Side-chain requirements of a minibinder against an IS200-like transposase domain

The site presents a mixed chemical problem. Nonpolar side chains lie among charged groups and exposed backbone, so a binder must cover the former while replacing the water it strips from the latter. The target is a Transposase IS200-like domain-containing protein from Bacteroidota, and the binder is a helical protein of 93 residues. All structures, and all judgements of whether a mutation helps, harms or preserves binding, come from computation and not from measurement.

Target sequence: MPQSLAKLYIHIIFHIKSTSVPIRKQDAHELYAYIGSIIKSAESIPIMINGMEDHIHILCALSKNISLAKLIEKIKSSSSKWIKGKDNYYHHFAWQGGYGGFSVSPSLHDKTTQYILKQEEHHRRLTFKEEYLLFLKEYNIQYDENYL

Starting binder: SKLEIMKEAIITIRIAVGALVLNFGDMTKEEEKQFIGFFRELGEIQTLEQFKGALERMIKAYEKLKKHSSPNNAVNVQFQLDYIKEVYKELFE

Computed backbone of the complex, before any changes:
């Protein structure tokens, strides 16, 4: 039953301030691992963390026991403190306020109509990406394709 | 119940495997085919015994993938490997 799904699957995006030093490539994996540990401490599951010098993308399964806002606050405050302590280069490191996020929500109109309107007279060979997107729609998991 | 844990875990693991396949630049073509296979196999699992066997093979595949992954990719492989091992421990140990 979709209503008994214990976890929300979310994409989180946030950026450093324009005045912050960028995240160095050699430090990224340690930062991602640290953020993963923060997510685990919130009874949530880190699935994938990626990013660039000026932002990160987080895919995780959010526990029912913590709000998205509280998780993001915990990630930002703890990771900022951590990276500032890692190296003096980061003394002025700062996350920008706010965040972009996509949470799982039921969508009664999500794309079933658009898929039906595509041609059914030829069975297209599905790429794995299309197969994965259909799987996510089956469980009412919404996400922005630009973040895959 | 263990079956409920399995059914929920399968959804989470399929989300994770798919995200890995679609975003992981270090997979060989053979590894990509293998992980796509895990994604599909998980969708057809009906029993705890089937799930146990799938998880055991997946743990080995994740460990092998981690060994040749870049540092950033290895972190992501480890996130998923940790969860899979936790599920295995909860259900079968």
């Amino acid at each position: 039953m979709p209503q008994s799904l214990a976890k929300l699957y979310i994409h989180i995006i946030f950026h450093i301030k324009s005045t912050s030093v960028p995240i160095r490539k050699q430090d990224a994996h340690e930062l991602y691992a640290y953020i993963g540990s923060i997510i685990k401490s919130a009874e949530s599951i880190p699935i994938m963390i990626n990013g660039m010098e000026d932002h990160i993308h987080i895919l995780c399964a959010l526990s029912k026991n913590i709000s998205l806002a509280k998780l993001i606050e915990k990630i930002k405050s703890s990771s900022s403190k951590w990276i500032k302590g890692k190296d003096n280069y980061y003394h002025h490191f700062a996350w920008q306020g706010g965040y972009g996020g996509f949470s799982v929500s039921p969508s009664l109109h999500d794309k079933t109509t658009q898929y039906i309107l595509k041609q059914e007279e030829h069975h297209r060979r599905l790429t794995f990406k299309e197969e994965y997107l259909l799987f996510l729609k089956e469980y009412n998991i919404q996400y922005d394709e630009n973040y895959l | 119940s263990k079956l409920e844990i399995m059914k929920e875990a399968i959804i989470t693991i399929r989300i994770a495997v798919g995200a890995l396949v679609l975003n992981f630049g270090d997979m060989t073509k053979e590894e990509e085919k293998q992980f796509i296979g895990f994604f599909r196999e998980l969708g057809e699992i009906q029993t705890l015994e089937q799930f146990k066997g799938a998880l055991e093979r997946m743990i080995k595949a994740y460990e092998k993938l981690k060994k040749h992954s870049s540092p950033n990719n290895a972190v992501n492989v480890q996130f998923q490997l940790d969860y899979i091992k936790e599920v295995y421990k909860e259900l079968f140990e």

Every mutation is made in the binder. Each step is compared with the parent, the best design up to that point.

Step 1. N76Y replaces an asparagine in binder helix 4 that rests on target M48 and hydrogen-bonds to N50 and the backbone of I49. The mutation likely disfavors complex formation, and severely. Tyrosine still meets M48 but makes neither hydrogen bond, which suggests that a compact amide suits this polar edge of the target's strand.

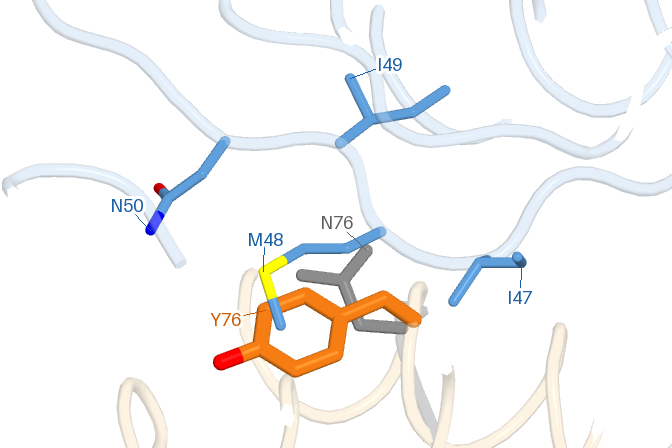
N76Y near target I47, M48, I49 and N50, with the old side chain gray, the new one orange and target residues blue. These views use one predicted model apiece and draw its polar contacts as dashes; some don't hold up in repeat predictions, and the text doesn't count them.

Step 2. I36V shortens a side chain touching target F128, and F79L replaces a ring lying against target A33, G36, P46 and I49. The variant shows essentially no change in predicted affinity, and the parent stays. Valine retains F128, while leucine keeps only P46 and I49. A sizeable aliphatic group apparently covers enough of this nonpolar patch.

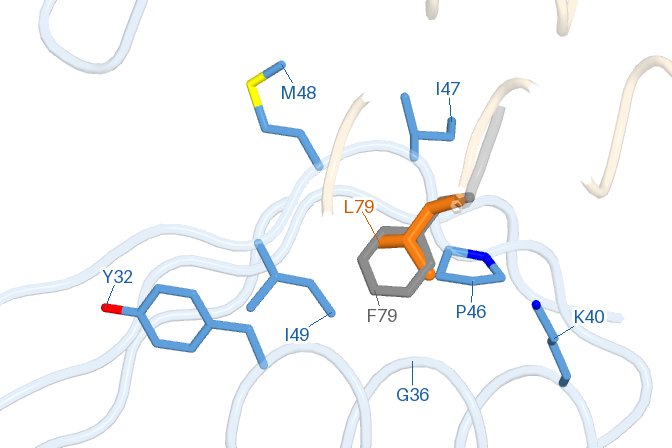
F79L with target Y32, G36, K40 and P46 to I49.

Step 3. V75E puts an acid where valine meets target H29, Y32 and A33, and Q80H replaces a glutamine hydrogen-bonded to the backbone of target I47. The variant is predicted to engage the target far less strongly than the parent, and no reliable pose emerges. Burying a charge or losing the hydrogen bond could each be responsible.

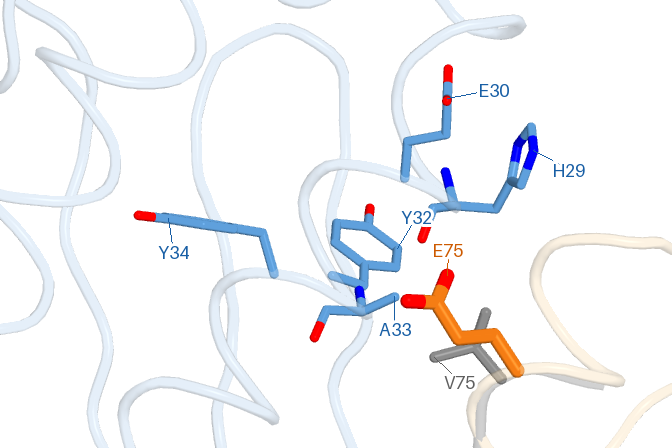
V75E laid onto the earlier pose, with target H29, E30, Y32, A33 and Y34.

Step 4. R14I and P71H alter residues touching target F135 and H29, respectively. Together they leave computed affinity about unchanged, and neither is kept. Both new side chains retain their partners, so these contacts seem undemanding in this pose.

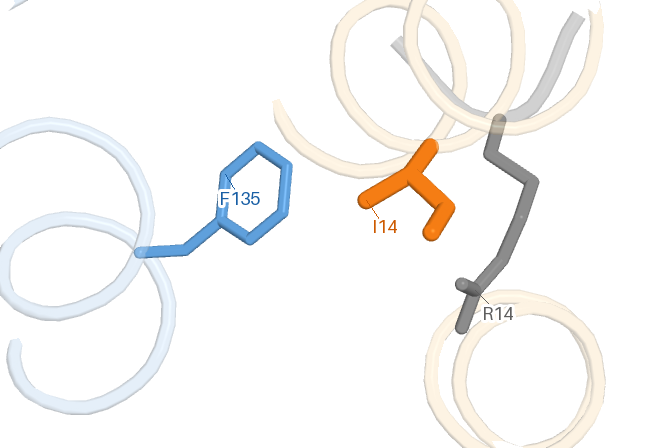
R14I beside target F135.

Step 5. Y83L replaces a tyrosine resting against target I45. The mutation likely disfavors complex formation. Leucine still reaches I45, but may cover it less fully than a broad aromatic ring does.

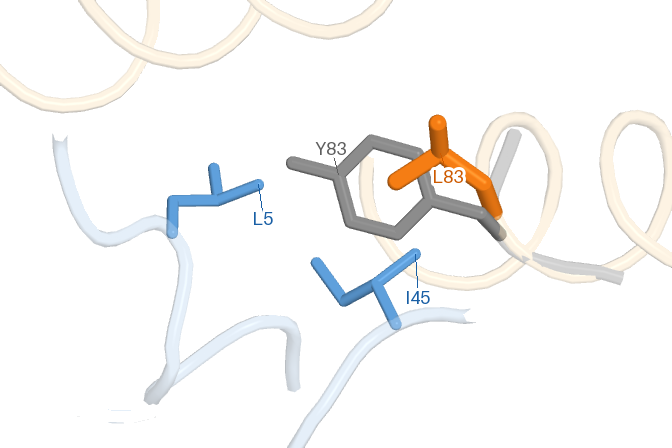
Y83L with target L5 and I45.

Step 6. M27I alters a binder loop residue with no lasting target contact. The variant shows a gain in predicted affinity and becomes the parent. Isoleucine makes no lasting contact either, and binder L20 loses touch with target M48, so the contacts do not explain the gain.

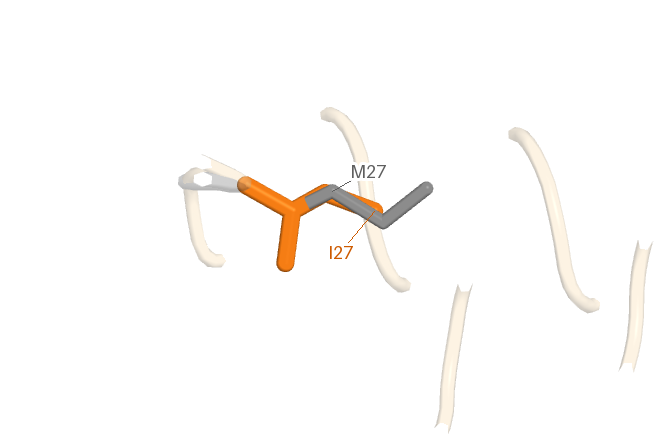
M27I, with no target residue close enough to draw.

Step 7. F79S puts a small polar group in place of the ring against target A33, G36, P46 and I49. The variant is expected to engage the target far less strongly than the parent, and its placement is uncertain. Since leucine is tolerated in step 2, the likely cause is lost nonpolar bulk more than lost aromaticity.

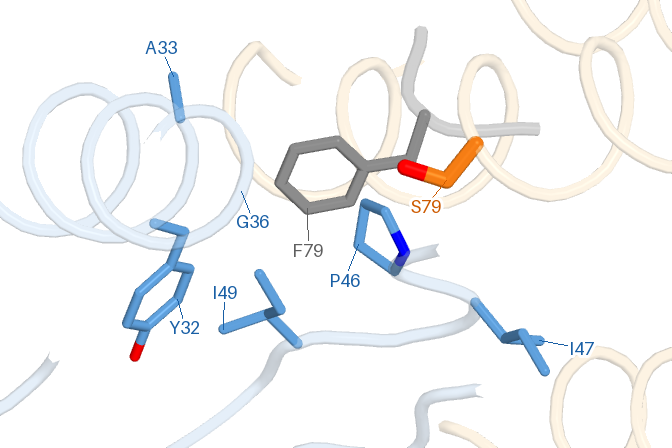
F79S with target Y32, A33, G36, P46, I47 and I49.

Step 8. E8F replaces a glutamate that touches target A6 and forms a salt bridge with K7, while R14Y replaces the arginine against target F135. The pair lowers predicted affinity. Phenylalanine meets target L5 and K7, tyrosine keeps F135, and binder I11 gains target L108. These contacts may not repay the lost salt bridge, although neither mutation is tested alone.

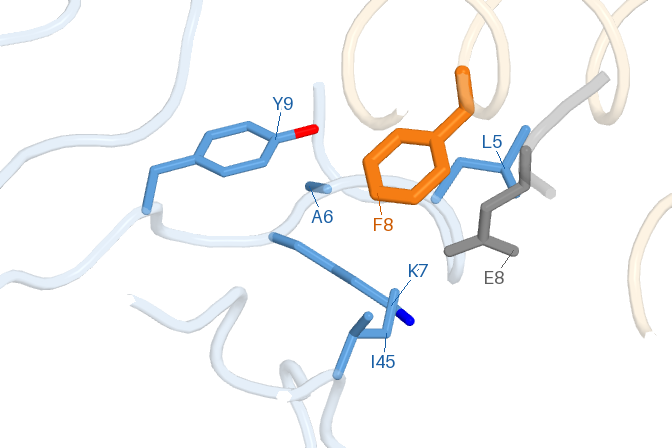
E8F with target L5, A6, K7, Y9 and I45.

Step 9. E31D in binder helix 2 and S70E in a loop alter residues with no persistent target contact. Together they likely favor complex formation, and both join M27I in the parent. Neither new residue holds a contact, but the pose shifts. Binder I11 and I15 gain target P106, and binder R14 forms a salt bridge with target D110, giving up contacts with target Y132, F135 and Y139. The new seating may account for the gain, though how either mutation promotes it is unclear.

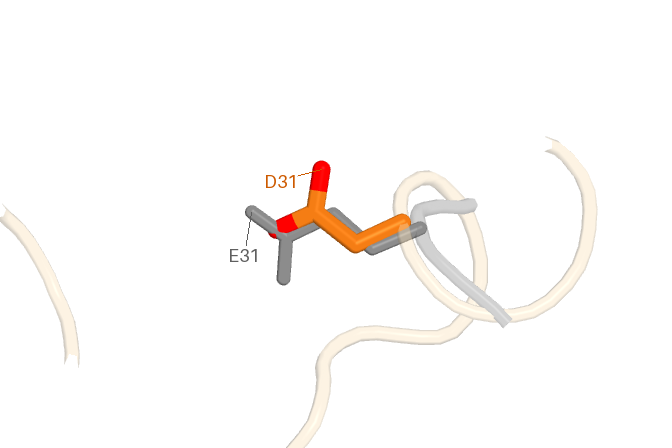
E31D with the old binder laid onto the new pose, and no target residue close enough to draw.

Step 10. E32L removes a glutamate that now forms salt bridges with target R124 and R125. The variant shows about the same predicted affinity, and the parent stays. Leucine lies against R125, so nonpolar contact may offset the lost charge pairing, or the bridges may contribute little.

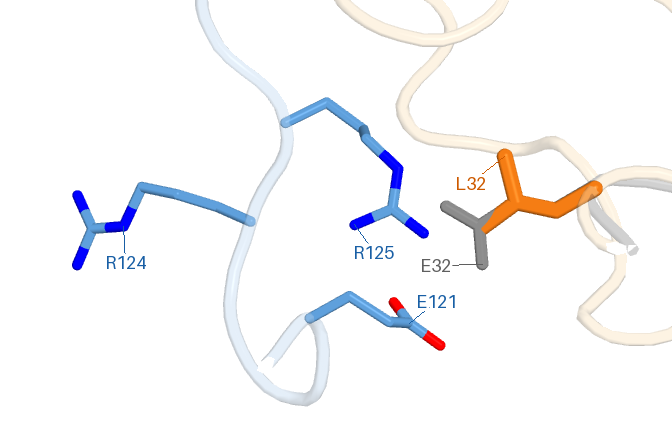
E32L with target E121, R124 and R125.

Step 11. N23S shortens an asparagine that touches target M48 and F128 and hydrogen-bonds to E131 and the F128 backbone. It comes with K29E, at a position without lasting contact. The variant is predicted to engage the target less strongly than the parent. Serine only grazes target M48 and N50, and binder L22 and F24 lose their backbone hydrogen bonds to target L126 and R125. Disruption of this network is a plausible cause, although the charge reversal at 29, still out of contact, may contribute.

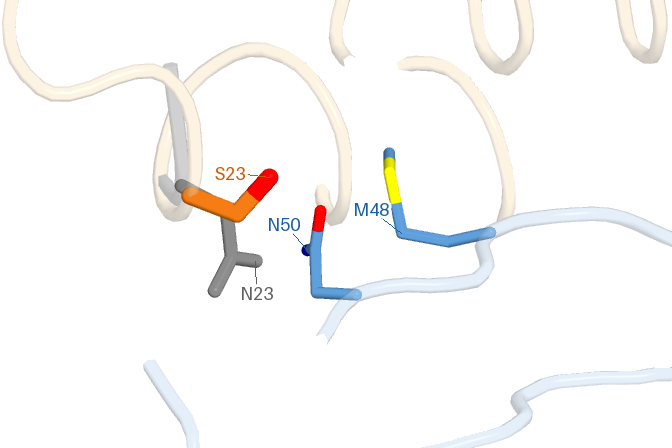
N23S with the old binder laid onto the new pose, near target M48 and N50.

Step 12. N72F replaces an asparagine that contacts target H29 and Y32 and hydrogen-bonds to the H29 backbone. The mutation lowers computed affinity. The ring only brushes H29 and cannot supply the hydrogen bond, so the larger side chain seems to gain nothing in return.

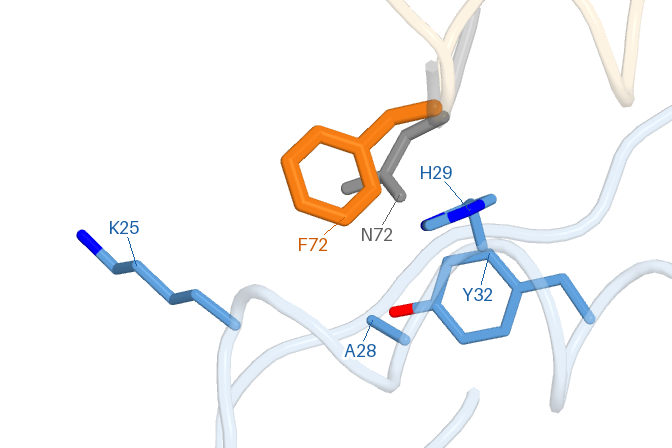
N72F with target K25, A28, H29 and Y32.

Step 13. I11R introduces a charge where isoleucine meets target Y9 and P106. The mutation likely disfavors complex formation. Arginine touches Y9 and Y139, and helix 1 slips back toward target F135, losing P106, H109 and the salt bridge to D110. A compact hydrophobic residue probably supports the parent's seating better.

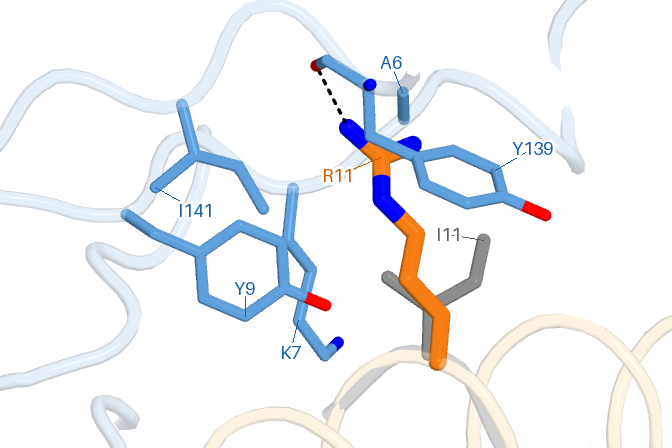
I11R with the old binder laid onto the new pose, near target A6, K7, Y9, Y139 and I141.

Step 14. E32V removes the salt bridges to target R124 and R125, and Y83V replaces the ring against target I45. The variant shows a loss of predicted affinity. Binder V32 has no lasting contact, and V83 scarcely reaches I45. Steps 5 and 10 make position 83 the likelier cause, though valine at 32 also lacks leucine's contact with R125.

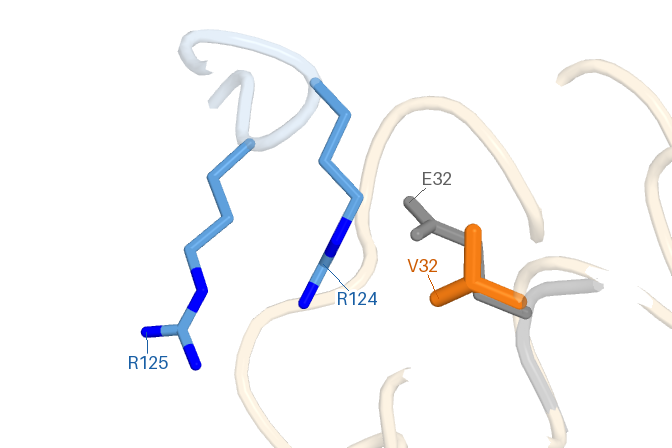
E32V beside target R124 and R125.

Step 15. E8D shortens a glutamate that now only skims target L5, K7 and Y9, and I11Y enlarges the residue against target Y9 and P106. The variant is expected to engage the target less strongly than the parent. Aspartate grazes target S4, while tyrosine meets F135 and Y139 and hydrogen-bonds to Q142. The pose shifts away from P106, H109 and D110, as in step 13, which implicates the larger residue at 11 without excluding E8D.

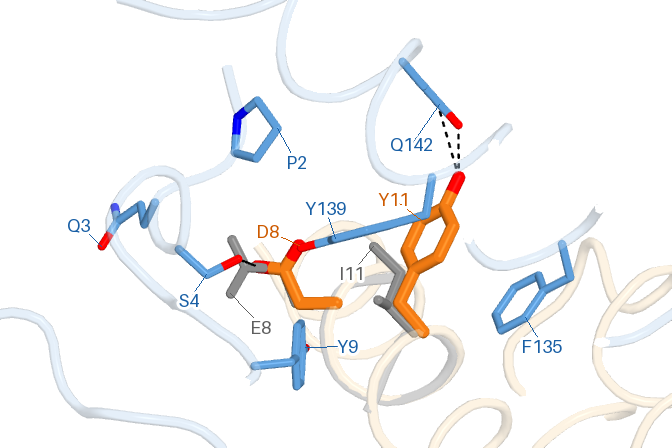
I11Y and E8D with the old binder laid onto the new pose, near target S4, Y9, F135, Y139 and Q142.

Step 16. L22K replaces a leucine that lies against target T113, I116 and L117 and shares a backbone hydrogen bond with L126. The mutation keeps predicted affinity about level and is not carried forward. Lysine retains T113 and I116, hydrogen-bonds to H109 and T113, and forms a salt bridge with E131. These polar partners plausibly compensate for the lost L117 and L126 contacts.

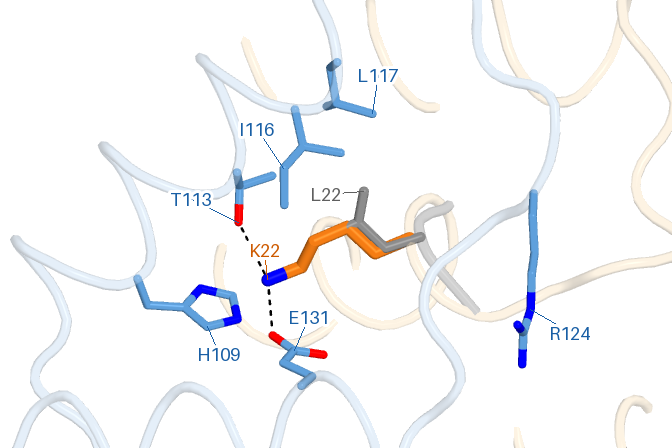
L22K with target H109, T113, I116, L117, R124 and E131.

Step 17. K29E, at a position without lasting contact, is combined with N76D, which replaces the amide touching target M48 and bonded to the I49 backbone. The pair likely disfavors complex formation severely, and no dependable pose is found. Aspartate matches asparagine in size but cannot donate a hydrogen bond. This fits step 1, although K29E may share the blame.

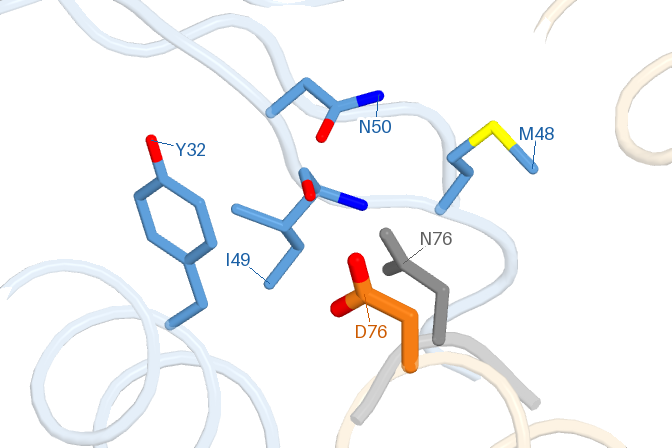
N76D laid onto the earlier pose, with target Y32, M48, I49 and N50.

Step 18. P71Y replaces the proline against target H29, and F79T replaces the ring against target A33, G36, P46 and I49. The variant shows a large loss of predicted affinity. Tyrosine keeps H29, but threonine reaches only P46, and the pose shifts away from P106 and D110. Given steps 4 and 7, lost bulk at 79 is the more probable cause.

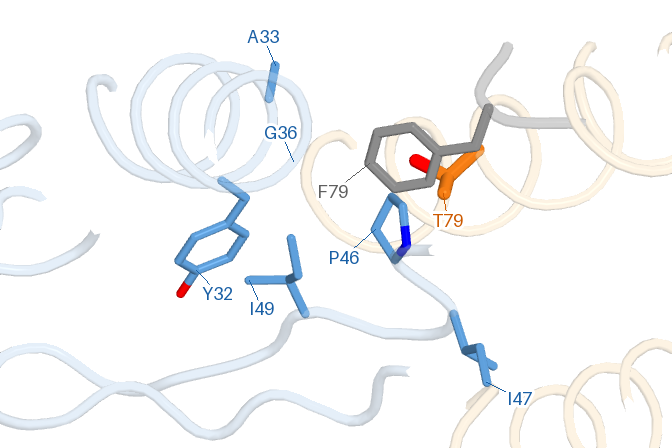
F79T with target Y32, A33, G36, P46, I47 and I49.

The best design is that of step 9, carrying M27I, E31D and S70E. Its interface is modelled with confidence, and it is predicted to bind far better than the starting design, although none of these residues holds a lasting contact with the target.

Final binder: SKLEIMKEAIITIRIAVGALVLNFGDITKEDEKQFIGFFRELGEIQTLEQFKGALERMIKAYEKLKKHSEPNNAVNVQFQLDYIKEVYKELFE

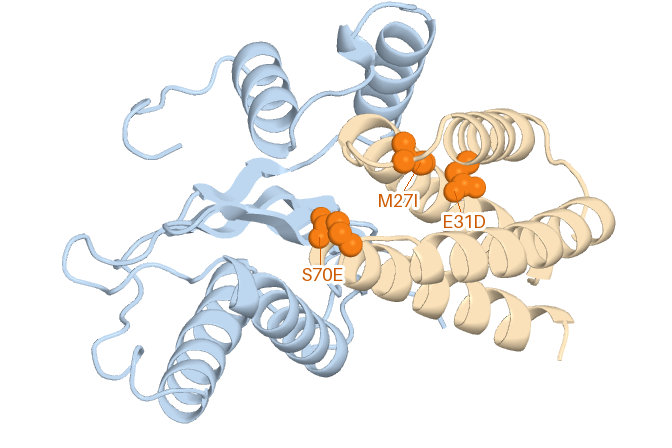
The final complex, with the target pale blue, the binder pale orange and side chains that differ from the start as orange spheres.

The predictions favor an interface carried by binder helices 4 and 1. On helix 4, they favor a large hydrophobic residue at 79 over target P46 and I49, tyrosine at 83 against target I45, and asparagines at 72 and 76 to bond with the target's backbone. V75 and Q80 are best retained, though they are tested only together. On helix 1, they favor isoleucine at 11 against target Y9 and P106, in the pose that pairs binder R14 with target D110, and probably asparagine at 23 beside target F128 and E131.

There is some latitude, since binder position 22 accepts leucine or lysine and position 32 glutamate or leucine. The predictions argue against small polar residues at 79, aromatic rings at 72 or 76, smaller aliphatic residues at 83, arginine or tyrosine at 11, and, less certainly, acids at 75 or 76.